A tryptophan on one of the target's helices anchors the site considered here, with a valine one turn along, glutamates beside it and a proline-rich loop farther off. The target is a muconolactone isomerase domain-containing protein from a Heimdallarchaeota archaeon, and the binder is a helical minibinder of 84 residues. Every structure and every effect on binding below is a model's prediction, not a measurement.

Target sequence: MKYITTGKPRGGDLPPNYLELLKSAKEWINTRKSSGAIESIYGFVPNGGFAIGNYDSHEKAWEDLVSYPLYSYLDWEVKPIIDFITLIDKIITMSSSQ

Starting binder: SELDRLIDEFVDAVADGDEEGAARVARRIAELGPAASLFARTLKDLAALYRKAFEKIPENPEYYRKRFRKDLRRIYRDAQKFLQ

This is the structural model for those sequences.
Amino acid sequence: MKYITTGKPRGGDLPPNYLELLKSAKEWINTRKSSGAIESIYGFVPNGGFAIGNYDSHEKAWEDLVSYPLYSYLDWEVKPIIDFITLIDKIITMSSSQ
Amino acid sequence: SELDRLIDEFVDAVADGDEEGAARVARRIAELGPAASLFARTLKDLAALYRKAFEKIPENPEYYRKRFRKDLRRIYRDAQKFLQ
Repeated sequence: MKYITTGKPRGGDLPPNYLELLKSAKEWINTRKSSGAIESIYGFVPNGGFAIGNYDSHEKAWEDLVSYPLYSYLDWEVKPIIDFITLIDKIITMSSSQ
Repeated sequence: SELDRLIDEFVDAVADGDEEGAARVARRIAELGPAASLFARTLKDLAALYRKAFEKIPENPEYYRKRFRKDLRRIYRDAQKFLQ
């Protein structure tokens, strides 16, 4: 199932190991792009970002997100998503059955 | 609180390189309820992340102990909100 994760940066001081965390975050992202867990990921300019990922459940999506090295530096939202035309077709079908 | 003590024990075990101790504390956390169980599922990967920090930046270990305790308390609160 597809999930959108959206992160907005929190205020506050950066840790002394921020550069190391960025390198780890890059590895974290590249691993998941290679496996297909993340199908797309982009940064908002100037800050924050989002990813579209494939996970077996909402819980699995959240558990993976928490393993992101920069998790603690952003506020996160995780939502399930589906193809919008598919959603419209389901609504049309349900309305036609009433 | 008991969760706060267990978080402290977990961070200390990771800082000391005690993988078996960290896993044991994680299992104790998981027994505290549904939110704690969800939170505990994240702890193996977090231990690996935190251990790397302790090995790489040894000159300020007390700073990282405090930061990781704070981060873990936030992650637990996030688990609680997730289940609401």

The binder lays its third and fourth helices across that tryptophan, target W62. Each trial changes the template, meaning the best design so far, and is judged against it.

## Trial 1: Positions 42, 56 and 74

T42Q, K56I and R74Q together are expected to hurt badly. In the template, binder T42 rests on target W62 and V66, and K56 grazes target E20. Binder R74 forms a salt bridge with target D75 and hydrogen-bonds to the backbone of target S72 and L74. The model cannot place the variant reliably, so no single change can be blamed.

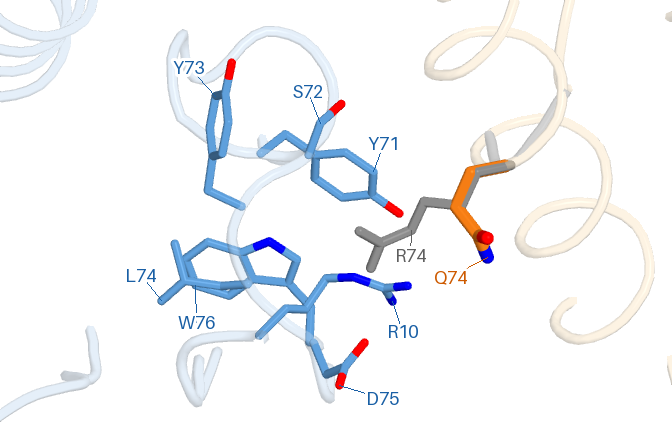
R74Q, laid onto the earlier pose near target R10, S72, L74 and D75, with the old side chain gray, the new one orange and target residues blue. These views use one predicted model apiece and draw its polar contacts as dashes; the text goes by what most predictions agree on, which may be fewer bonds.

## Trial 2: Position 57

I57Q is computed to be favorable and enters the template. The isoleucine, in a binder loop, lies against target N17. Glutamine instead meets target P16 and hydrogen-bonds to its backbone, although binder R67 loses contacts with target P15 and Y73. An amide may suit this spot because it can pair with exposed backbone, which a hydrocarbon side chain cannot.

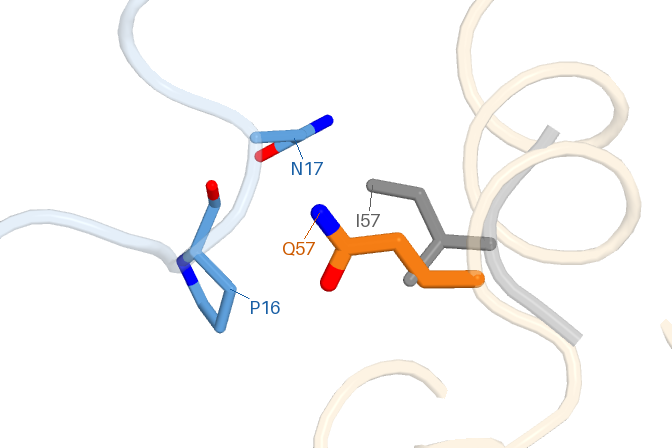
I57Q with target P16 and N17.

## Trial 3: Positions 64 and 74

With Y64V and R74I, the design is much less likely to bind, by the model. In helix 4, binder Y64 touches and hydrogen-bonds to target N17, whereas valine makes no lasting contact. Isoleucine at 74 gives up the arginine's salt bridge and backbone hydrogen bonds, only brushing target R10 and S72. Either loss could account for the result.

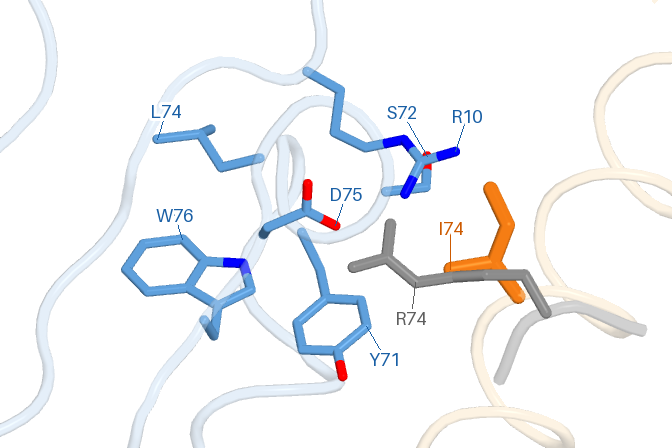
R74I with target R10, S72, L74 and D75.

## Trial 4: Position 41

R41Y is computed to be strongly unfavorable. Binder R41, in helix 3, forms salt bridges with target E59 and E63, and with tyrosine there the model finds no dependable binding arrangement. A neutral ring is probably a poor substitute for a flexible, positive side chain between carboxylates.

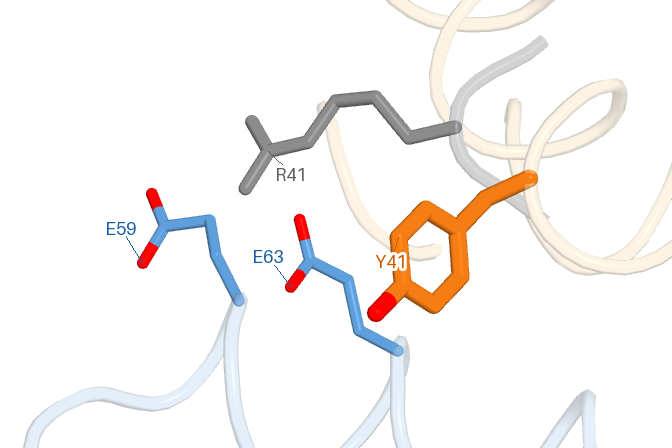
R41Y with target E59 and E63.

## Trial 5: Position 46

L46K is expected to help, and the template takes it. The leucine in helix 3 leans on target V66. Lysine keeps that contact and adds hydrogen bonds to the backbone of target V66 and Y68. Its carbon chain can stand in for leucine while its amino group reaches carbonyl oxygens, a likely source of the gain.

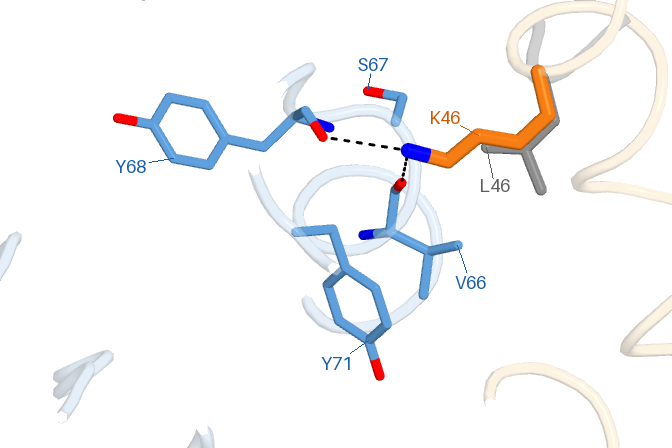
L46K with target V66, S67, Y68 and Y71.

## Trial 6: Positions 45 and 67

Combining D45W with R67Y is expected to hurt severely. Tryptophan at 45 touches target S67, as the aspartate does. Tyrosine at 67 settles against target P15 and Y73, where the arginine only skims target D13 and Y73. However, binder K46 and Y64 lose their hydrogen bonds to the backbone of target Y68 and N17, respectively. The added bulk may disturb the neighboring fit.

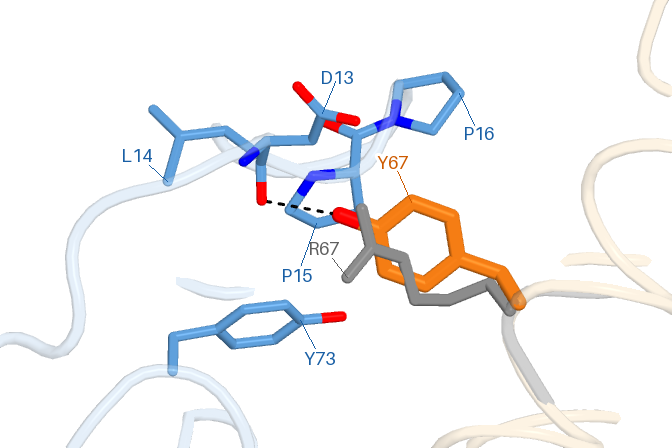
R67Y with target D13, P15 and Y73.

## Trial 7: Positions 75 and 80

The model finds the binder far less likely to bind with I75V and Q80L. Valine keeps the isoleucine's contacts with target V66 and Y71 and also meets target W62, while position 80 stays off the interface. Binder K46 loses its bond to target Y68, but other contacts appear, and the size of the drop has no clear explanation.

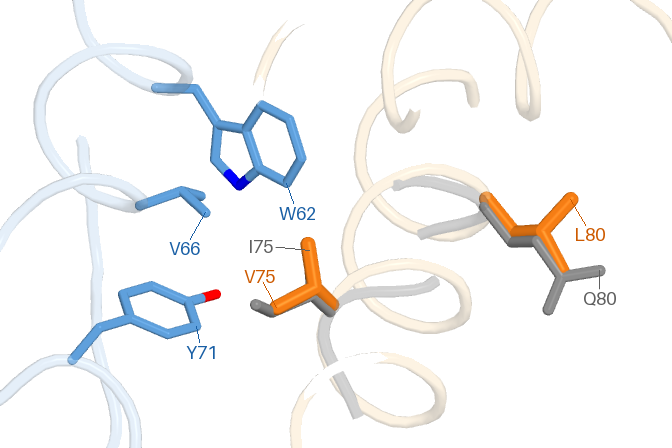
I75V and Q80L with target W62, V66 and Y71.

## Trial 8: Position 42

T42F is computed to be highly unfavorable. The small threonine in helix 3 fits against target W62 and V66, and the phenylalanine variant has no trustworthy placement. Space is the likely problem: even a hydrophobic patch cannot accept a ring where the helices already lie close.

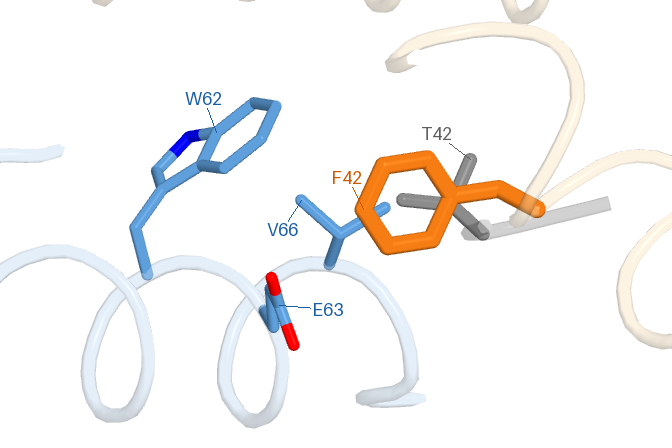
T42F with target W62, E63 and V66.

## Trial 9: Positions 38 and 79

L38W with A79S is expected to hurt. Binder L38 covers target E59 and W62, whereas tryptophan shifts to target W62, E63 and V66, and binder R41 loses its salt bridge to target E59. Serine at 79 drops the alanine's contact with target W62. Crowding at 38 or polarity at 79 could be responsible.

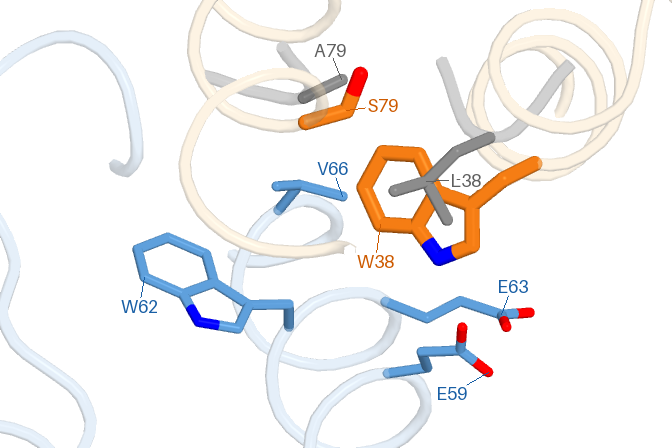
L38W and A79S with target E59, W62, E63 and V66.

## Trial 10: Positions 45 and 61

D45P and P61S make the design more likely to bind, by the model, and both join the template. Proline touches target S67 just as the aspartate does, and neither residue at 61 holds a target contact. Binder N60 newly reaches target P16. Exchanging prolines may adjust the binder's backbone, but the contacts say little about which change matters.

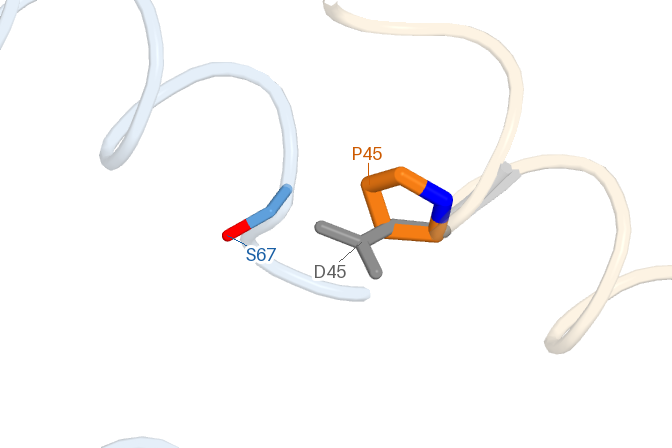
D45P with target S67.

## Trial 11: Positions 38 and 46

The pair L38R and K46N is computed to be unfavorable. Arginine at 38 touches target E59 without forming a salt bridge and leaves target W62. Asparagine at 46 retains the hydrogen bond to the backbone of target V66, but loses the lysine's packing there and its bond to target Y68. Both changes thin the cover over the hydrophobic patch, which may explain the decline.

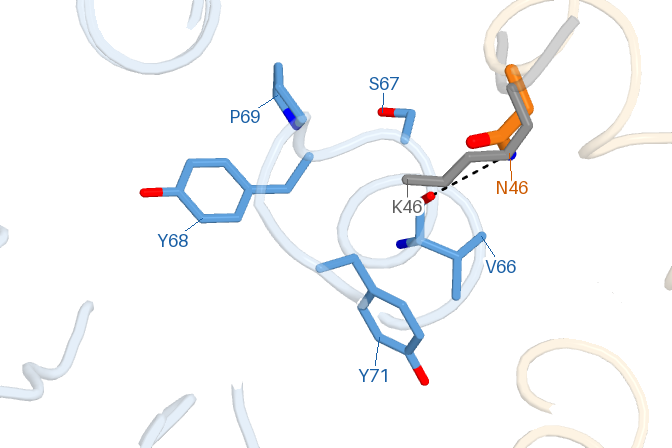
K46N with target V66, S67 and Y68.

## Trial 12: Position 41

R41H is expected to hurt. Histidine still touches target E63 and hydrogen-bonds to it, but the arginine's salt bridges to target E59 and E63 are gone. Taken with R41Y, this suggests that the position needs charge and reach as well as a hydrogen-bond donor.

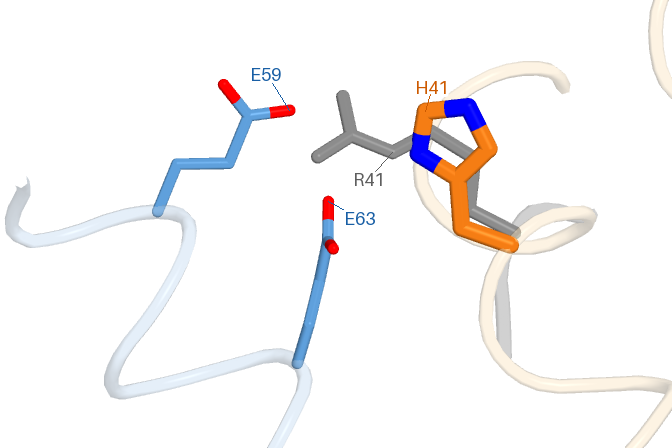
R41H with target E59 and E63.

## Trial 13: Position 38

By the model, L38Y leaves the binder less likely to bind. Tyrosine keeps the leucine's contacts with target E59 and W62 and adds hydrogen bonds to the backbone of target E59 and E63. Yet binder T42 comes away from target W62. The new bonds may not repay a poorer fit around the tryptophan.

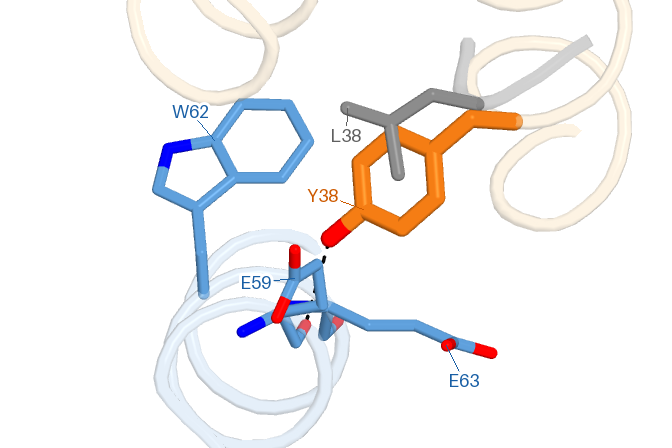
L38Y with target E59, W62 and E63.

## Trial 14: Positions 57 and 64

Q57M and Y64R are computed to be very unfavorable together. Methionine trades the glutamine's contact with target P16 for a faint one with target N17. Arginine at 64 keeps none of the tyrosine's hold on those residues, and binder N60 and Y63 also lose contacts with the same target loop. A looser grip on this loop is the probable cost.

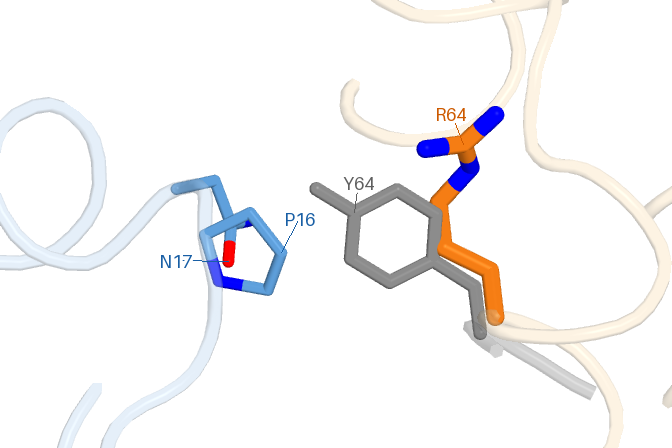
Y64R with target P16 and N17.

## Trial 15: Position 56

K56N is expected to make little difference, and the template keeps its lysine. The salt bridge from binder K56, in helix 3, to target E20 disappears with nothing in its place. An ion pair at the rim may be worth little because water competes for its charges.

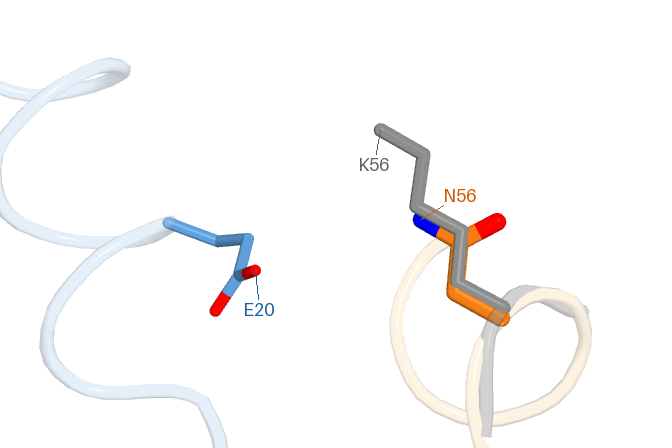
K56N with target E20.

## Trial 16: Position 82

F82E is expected to hurt greatly. Near the end of helix 4, the phenylalanine lies across target H58, E59 and W62. Glutamate hydrogen-bonds to target H58 and still touches target W62, but it removes a broad nonpolar surface and brings negative charge near target E59. Both effects plausibly outweigh the new bond.

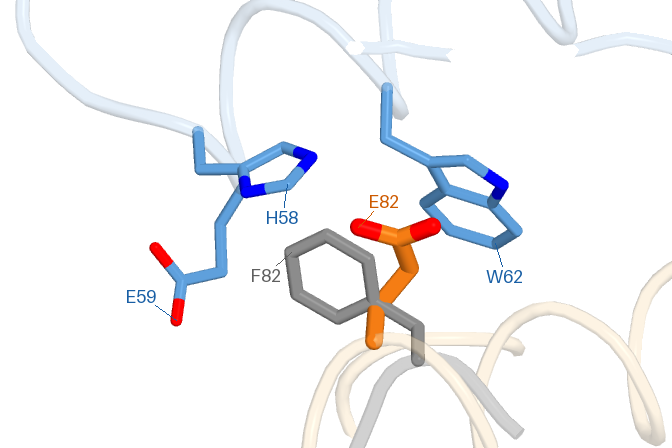
F82E with target H58, E59 and W62.

## Trial 17: Positions 37, 63 and 64

S37A, Y63E and Y64F are computed to be favorable as a group, and all pass into the template. Position 37 stays clear of the target, and binder E63 keeps the tyrosine's contact with target P16 but not P15. Binder F64 still rests on target P16 and N17, without the hydrogen bond to the latter's backbone. Binder Q57 now bonds to the backbone of target P16 and touches target N17. Credit cannot be divided, but the hydroxyl at 64 appears dispensable.

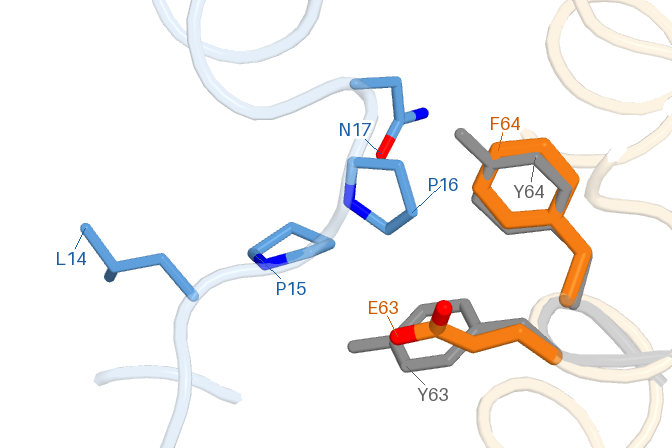
Y64F and Y63E with target P15, P16 and N17.

## Trial 18: Positions 52, 60 and 67

K52H, N60S and R67D yield a design that the model considers much less likely to bind. Position 52 remains marginal beside target E20, and serine at 60 preserves the contact with target P16. In this template, binder R67 hydrogen-bonds to the backbone of target D13 and L14, while aspartate only skims nearby residues. Binder Q57 also loses its backbone bond to target P16. The charge reversal is a plausible cause, since aspartate cannot donate to carbonyls, but it is not tested alone.

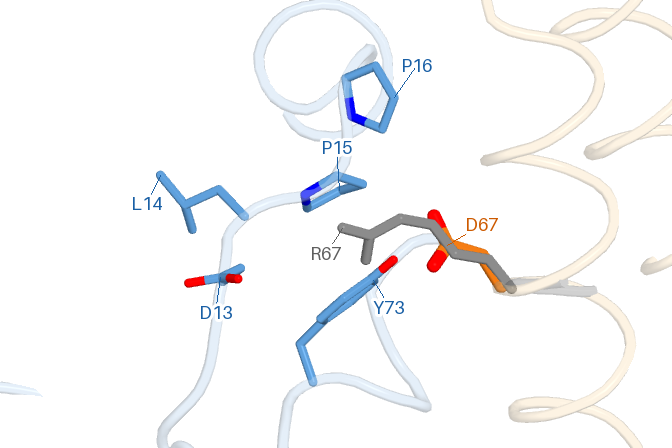
R67D with target D13, L14, P15, P16 and Y73.

## What the predictions favor

The best design comes from trial 17 and carries S37A, D45P, L46K, I57Q, P61S, Y63E and Y64F. Its interface is modelled with confidence, and it is predicted to be far more likely to bind than the starting design.

Final binder: SELDRLIDEFVDAVADGDEEGAARVARRIAELGPAAALFARTLKPKAALYRKAFEKQPENSEEFRKRFRKDLRRIYRDAQKFLQ

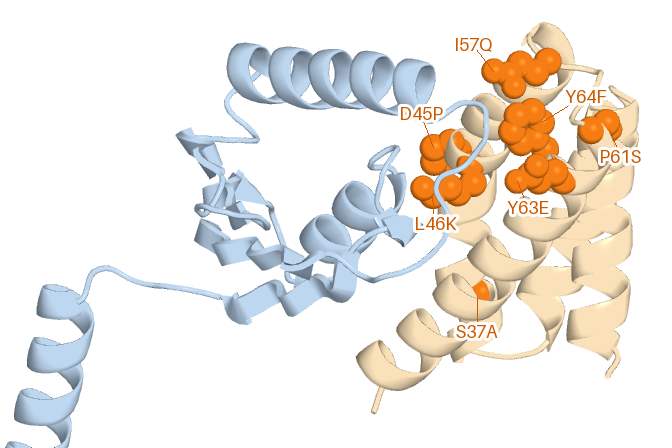
The final complex, with the target pale blue, the binder pale orange and side chains that differ from the start as orange spheres.

Around target W62 and V66, the predictions favor a close, mostly nonpolar fit: leucine at binder position 38, a small residue such as threonine at 42 and phenylalanine at 82. Binder I75 and A79 complete this patch, though they are changed only in combination. Beside it, arginine at 41 suits target E59 and E63, and lysine at 46 joins packing with backbone hydrogen bonds.

Along the target loop from D13 to N17, the model prefers glutamine at binder position 57 and, on evidence from grouped changes, an aromatic ring at 64 and arginine at 67. Similarly indirect evidence supports arginine at 74, against the backbone of target S72 and L74. The salt bridge from binder K56 appears optional.

The predictions argue against bulky rings at binder positions 38 and 42, loss of the positive charge at 41 and an acid at 82, even when the replacement brings a new hydrogen bond.